The binder covers a surface of the actinomycete bifunctional protein PyrR where a helix, a strand and neighbouring loops form a hydrophobic patch rimmed by charged residues.

Target sequence: MAPRSARAGAAGSGERELLVEADVARTIARMAHQIIEKTALDAPDAPHVVLLGIPTRGAPLARRLSAKIAEFTGVTIPTGTVDVTLYRDDLRRRPARPLEPTSLPAGGLDDALVVLVDDVLFSGRTVRAALDALRDHGRPAAVQLAVLIDRGHRELPIRADYVGKNVPTARSEEVSVRLAELDGADAVLLRRPDPRSSDTADPVGDGPSGDEAAGDTR

Starting nanobody: EVQLVESGGGVVQPGGSLRLSCAASGFTFSDMQMYWYRQAAGIERELIASIFYVGWWYYVKSVKGRFTISRDNSENTMYLQMNSLRAEDTGLYYCAKTEGIVGFLEPRPAGEIDYWGQGTLVTVSS

Predicted structure:
């Protein structure tokens, strides 16, 4: 029987909850099992695996995945982050959020099996930027991709190796991943544009700057 | 439609060199990882080298140091420079690609390849 959490959210906002806190936890645990299985990271001849989060929300996701892997296998997988700001090709020049510098685990990336971790896969442009950034930091043996949500609408021929949940969306809808480390709670929300906002008078003209639209990679 | 057309094969003495080309069309070449395979008589196609869109490369041990893979995205063309050729390098050489990119830089078994060229023959005779 399907849960009724899909009706959660503020009245009139067009928002609904795709994953509640327990769903996020179960999804991360399943993805950790999949990474263990596919990489054989707990085998005697295991590759050197590292998890690199794509800021902002990929970083805590990478750390959670590493913690679950350690819980399940006793193997500690190093984590880090990869800043993609200088490798983006979109029109927005100023980031919507603070820059997070690249932070690589000890031992670097050379000959590593790198798993890139992000919260939402949309066009694929963020992943391409991350791959471009990795070139400047080392020569991995292989690179894989883990995302919590795949919302479709690819503009590049990129597929994730590990997907938490495939969510069919309209291009105009927004997927919002919330993580306790940054947002106070775990959830995944789907938001539709509010059609009534177009009927109100706008005394200052245009709506907010393009920062809200620039987050459409999610 | 995807097309991959190899050229540059021929007959060469041991120790010689050849440069293979793969002209590609029907997809955005600059976005894709590309592969060279070879097939000797009576053997399945084997991976030789691959090149990722950012210029990263992979070579099997038997050709590393002798072969160089490269790409020219402005010409939609991949290359394989083969130096210090040996009799065991004789075979039919194929360029190849997958439909999408999954598992970047990983060795790719021939059964996972979605598109093949018709091949170009290299004969190292002595």

The nanobody's CDR2 lies against the target helix around L131, CDR1 reaches R128 and P157, and CDR3 runs along A141–Q144 and P157–D161. All structures and effects on binding are computed predictions, not measurements. Each design modifies the current lead, initially the starting nanobody.

## Design 1: F104L

Binder F104 rests against target L131 and V143, pairing backbones with V143. Relative to the current lead, F104L leaves the predicted association about the same and is not kept. Leucine contacts target A142 and Q144 instead, which may offset the lost contacts.

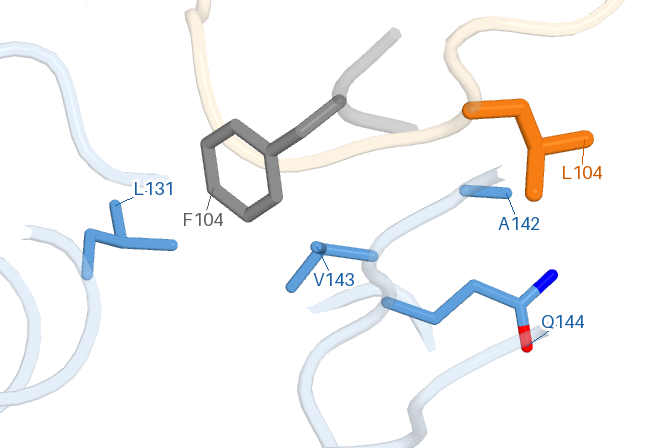
F104L near target L131 and A142–Q144, with the old side chain gray, the new one orange and target residues blue. Only one of the repeated predictions is pictured each time, with dashes for its possible hydrogen bonds; the description keeps to bonds found in a majority of the models.

## Design 2: Y53H/Y58L/L105N

Binder Y53 contacts target L131 and hydrogen-bonds to the R128 backbone, Y58 grazes target R139, and L105 meets target A141. The predicted effect on affinity is strongly detrimental. No reliable pose emerges; reduced hydrophobic contact is a possible cause.

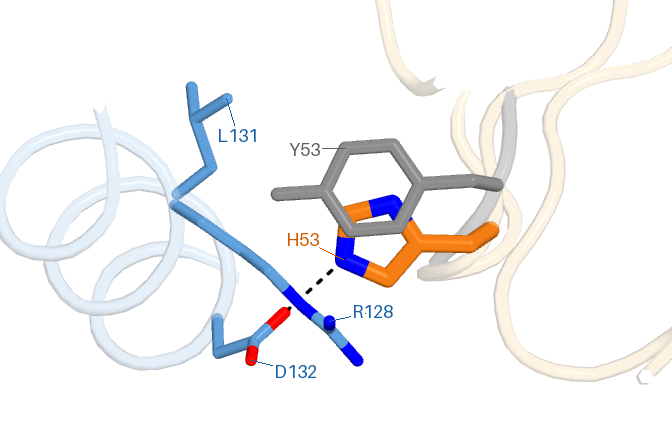
Y53H beside target R128, L131 and D132.

## Design 3: G100V

Binder G100, in CDR3, only brushes target P157. If G100V is applied, binding is expected to rise sharply, making this the current lead. Valine packs against P157, probably filling space and steadying the loop. Binder W56, V102 and F104 gain contacts with target L131, D161 and I158 respectively, while binder Y53 and V54 lose some helix packing.

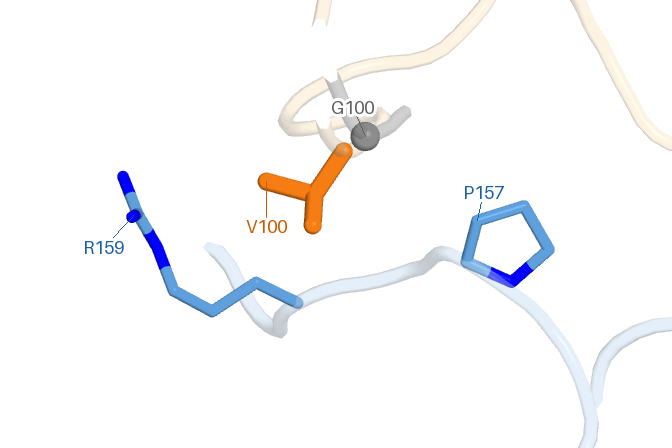
G100V beside target P157 and R159.

## Design 4: V100D

Binder V100 sits against target P157. The modelled effect of V100D on binding, judged against the current lead, is a reduction. Aspartate retains that contact and forms a salt bridge with target R159, but binder I101 and E106 lose packing against target I158 and A142. The charge pair may not repay the cost of stripping water from aspartate.

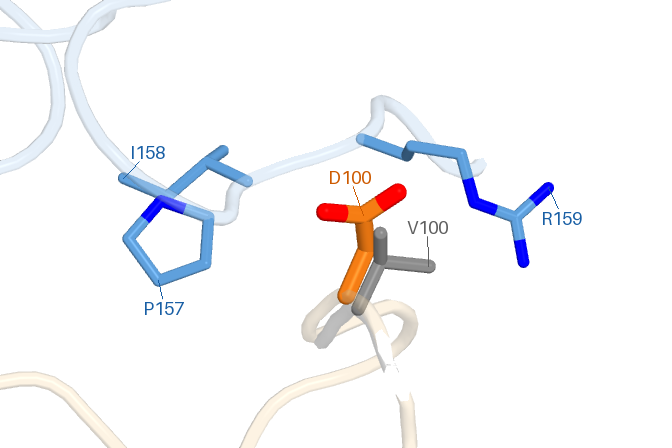
V100D beside target P157, I158 and R159.

## Design 5: F52K/V102I/E106P

Binder F52 contacts target L131, V102 meets target R159 and D161, and E106 hydrogen-bonds to target Q144. Relative to the current lead, these replacements greatly weaken the predicted association. The pose is uncertain, but lysine may disfavor the hydrophobic patch and proline may distort CDR3.

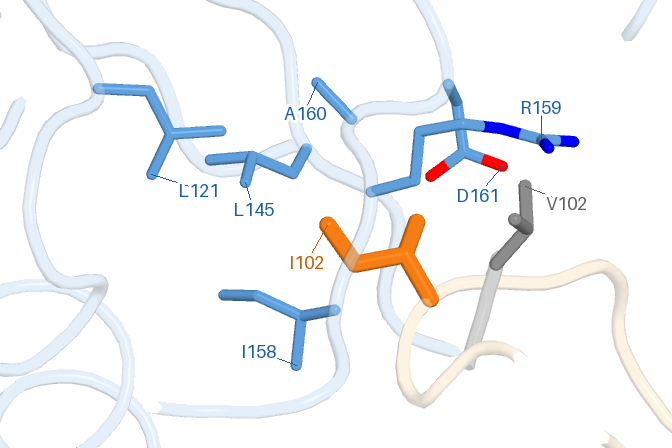
V102I overlaid on the current lead's pose, near target I158–D161.

## Design 6: V54E/I101G/G103Y

Binder V54 skims target R135, I101 pairs backbones with target P157 and R159, and G103 lightly contacts target V143 and D161. The expected effect on affinity is severely detrimental. The new contacts cannot be assigned, though glycine could loosen CDR3 and tyrosine could crowd it.

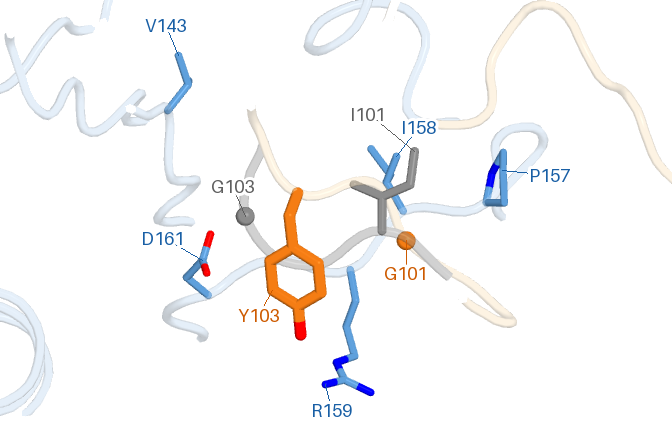
I101G/G103Y overlaid on the current lead's pose, near target V143, P157–R159 and D161.

## Design 7: W56P/V102L/G103V

Binder W56 spans target L131, L134, R135, P140 and V143, while binder V102 and G103 lie by target D161. With these replacements, binding is predicted to fall steeply. No dependable complex results. Losing tryptophan's broad ring is a plausible cause, although the CDR3 changes may contribute.

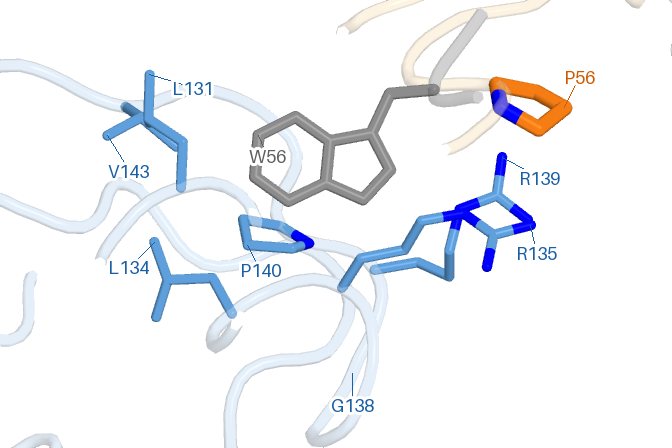
W56P among target L131, L134, R135, P140 and V143.

## Design 8: W56D/W57Q/F104V

Binder W56 and F104 share the patch around target L131 and V143, and W57 leans on target R139. The computed effect on binding is a large reduction. The binder's placement is unclear; removing these aromatic rings and adding a charge probably leaves the patch poorly matched.

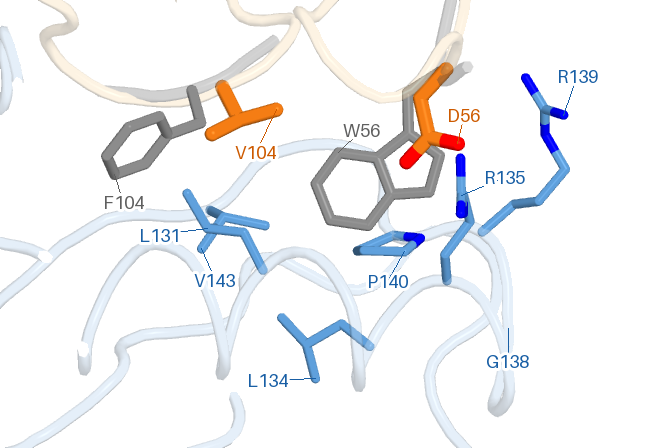
W56D/F104V near target L131, L134, R135 and V143.

## Design 9: G103Y

Binder G103 makes only glancing contact with target V143 and D161. Relative to the current lead, G103Y alone greatly weakens the modelled association. Tyrosine packs against target L131 and V143 and pairs backbones with V143. However, binder W56 loses target L131, and binder I101 and V102 lose their backbone bond and packing, respectively, with target R159. The ring apparently fits by displacing its neighbours, which could also account for design 6.

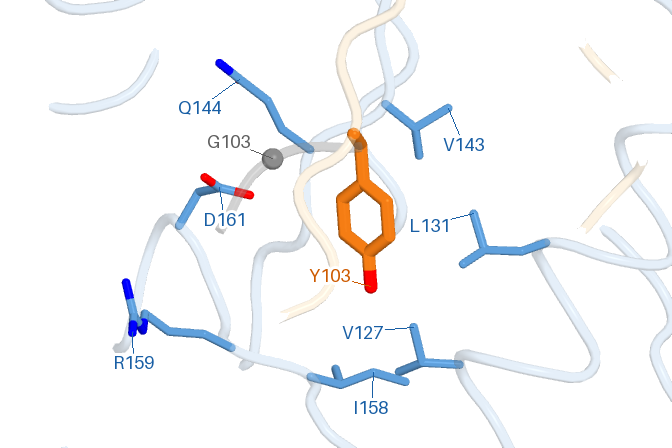
G103Y among target L131, V143, R159 and D161.

## Design 10: M32V/W56M/V100T

Binder M32 and V100 both touch target P157, while W56 covers the patch around target L134. The predicted effect on affinity is heavily detrimental. Without a trustworthy pose, poorer hydrophobic packing at both sites is only a suggestion.

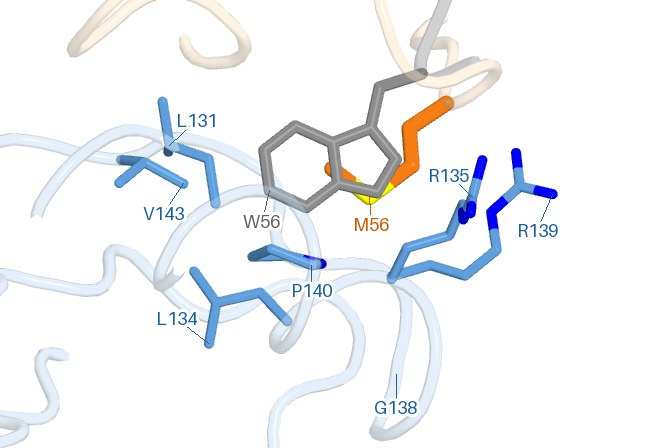
W56M among target L131, L134, R135, P140 and V143.

## Design 11: V54I/I101N/F104L

Binder V54 just reaches target R135, I101 packs against target I158, and F104 contacts target V127, L131, V143 and I158. If these replacements are applied, predicted binding goes up, and this becomes the current lead.

I54 now packs against target R135. N101 keeps the backbone pairing and adds a hydrogen bond to the target's P157 backbone. L104 retains target L131 and V143, although binder W56 loses L131. F104L is neutral in the starting design, so the gain may come from the other replacements, but neither is tested alone.

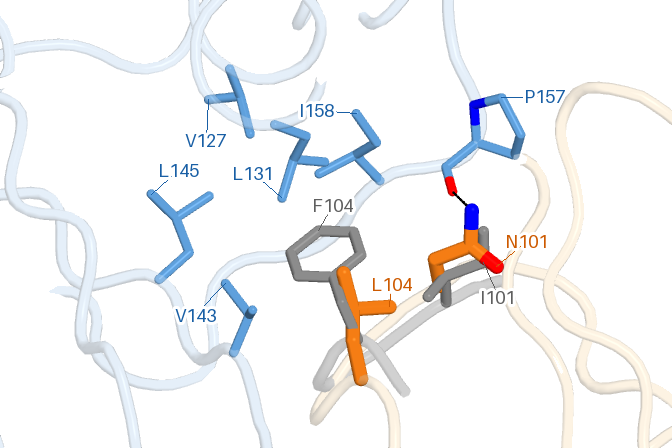
I101N/F104L near target L131, V143, P157 and I158.

## Design 12: Y53R/V102N/E106H

Binder Y53 now hydrogen-bonds to target D132, V102 contacts target R159 and D161, and E106 engages target A142 and Q144. Judged against the current lead, the expected effect on binding is a large reduction. The geometry is unresolved. Arginine may be repelled by the helix's own arginines, and any benefit of removing glutamate near target D161 is outweighed.

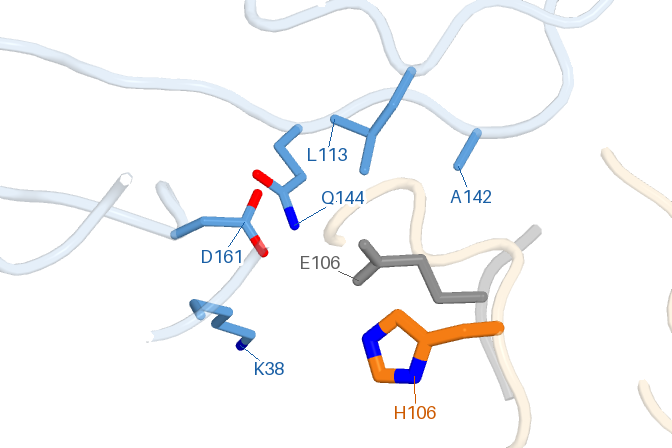
E106H overlaid on the current lead's pose, near target K38, A142, Q144 and D161.

## Design 13: D31E

Binder D31 forms a salt bridge with target R128 and touches P157. D31E leaves the predicted association essentially unaltered, so the current lead stays. Glutamate keeps both contacts, suggesting that this site tolerates either length of acidic side chain.

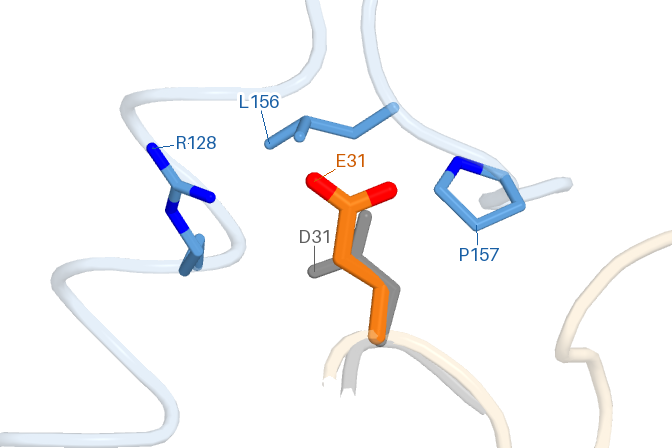
D31E beside target R128, L156 and P157.

## Design 14: Y53F/N101T/L104T

Binder Y53 hydrogen-bonds to target D132, N101 bonds to the target backbone at P157 and R159, and L104 covers target L131 and V143. The computed effect on affinity is strongly detrimental. No convincing pose is found. Losing tyrosine's hydroxyl, asparagine's amide or leucine's nonpolar bulk could each matter.

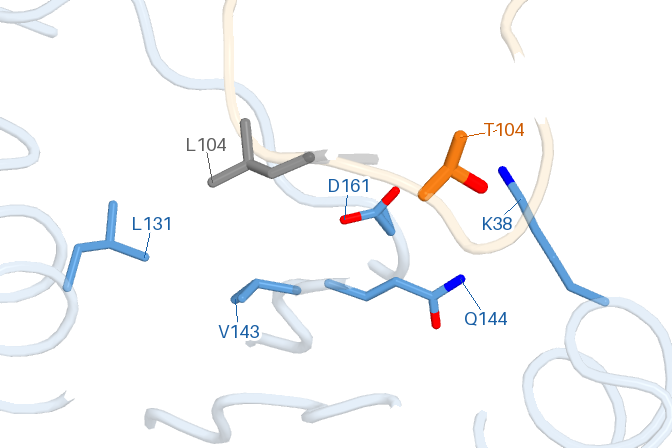
L104T overlaid on the current lead's pose, near target L131, V143 and Q144.

## What the target wants

Design 11 ranks best, with V54I/G100V/I101N/F104L giving far better predicted binding than the start.

Final sequence: EVQLVESGGGVVQPGGSLRLSCAASGFTFSDMQMYWYRQAAGIERELIASIFYIGWWYYVKSVKGRFTISRDNSENTMYLQMNSLRAEDTGLYYCAKTEVNVGLLEPRPAGEIDYWGQGTLVTVSS

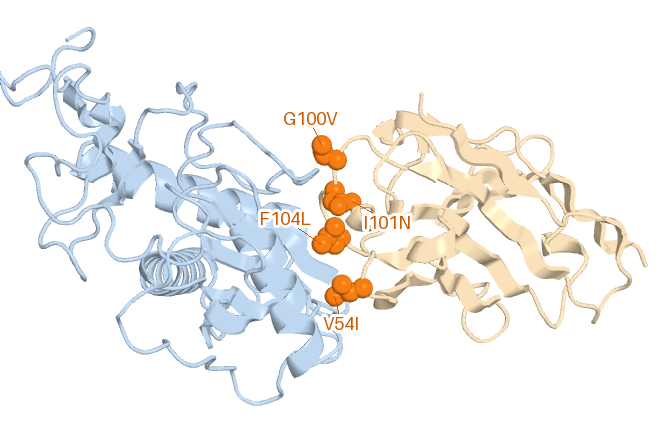
The final complex, with the target pale blue, the binder pale orange and side chains that differ from the start as orange spheres.

The predictions most clearly favor valine at binder position 100, against target P157, and glycine at binder position 103. They also favor hydrophobic cover around target L131 and V143, supplied by binder F52, W56 and either leucine or phenylalanine at 104, with backbone pairing from binder positions 101 and 104. Either acidic residue at binder position 31 suits target R128. Support for binder F52, Y53, I54, W56, N101, V102 and E106 comes only from contacts and combined replacements.

The predictions argue against aspartate at binder position 100, a bulky ring at 103 and, less certainly, smaller or polar residues over the hydrophobic patch.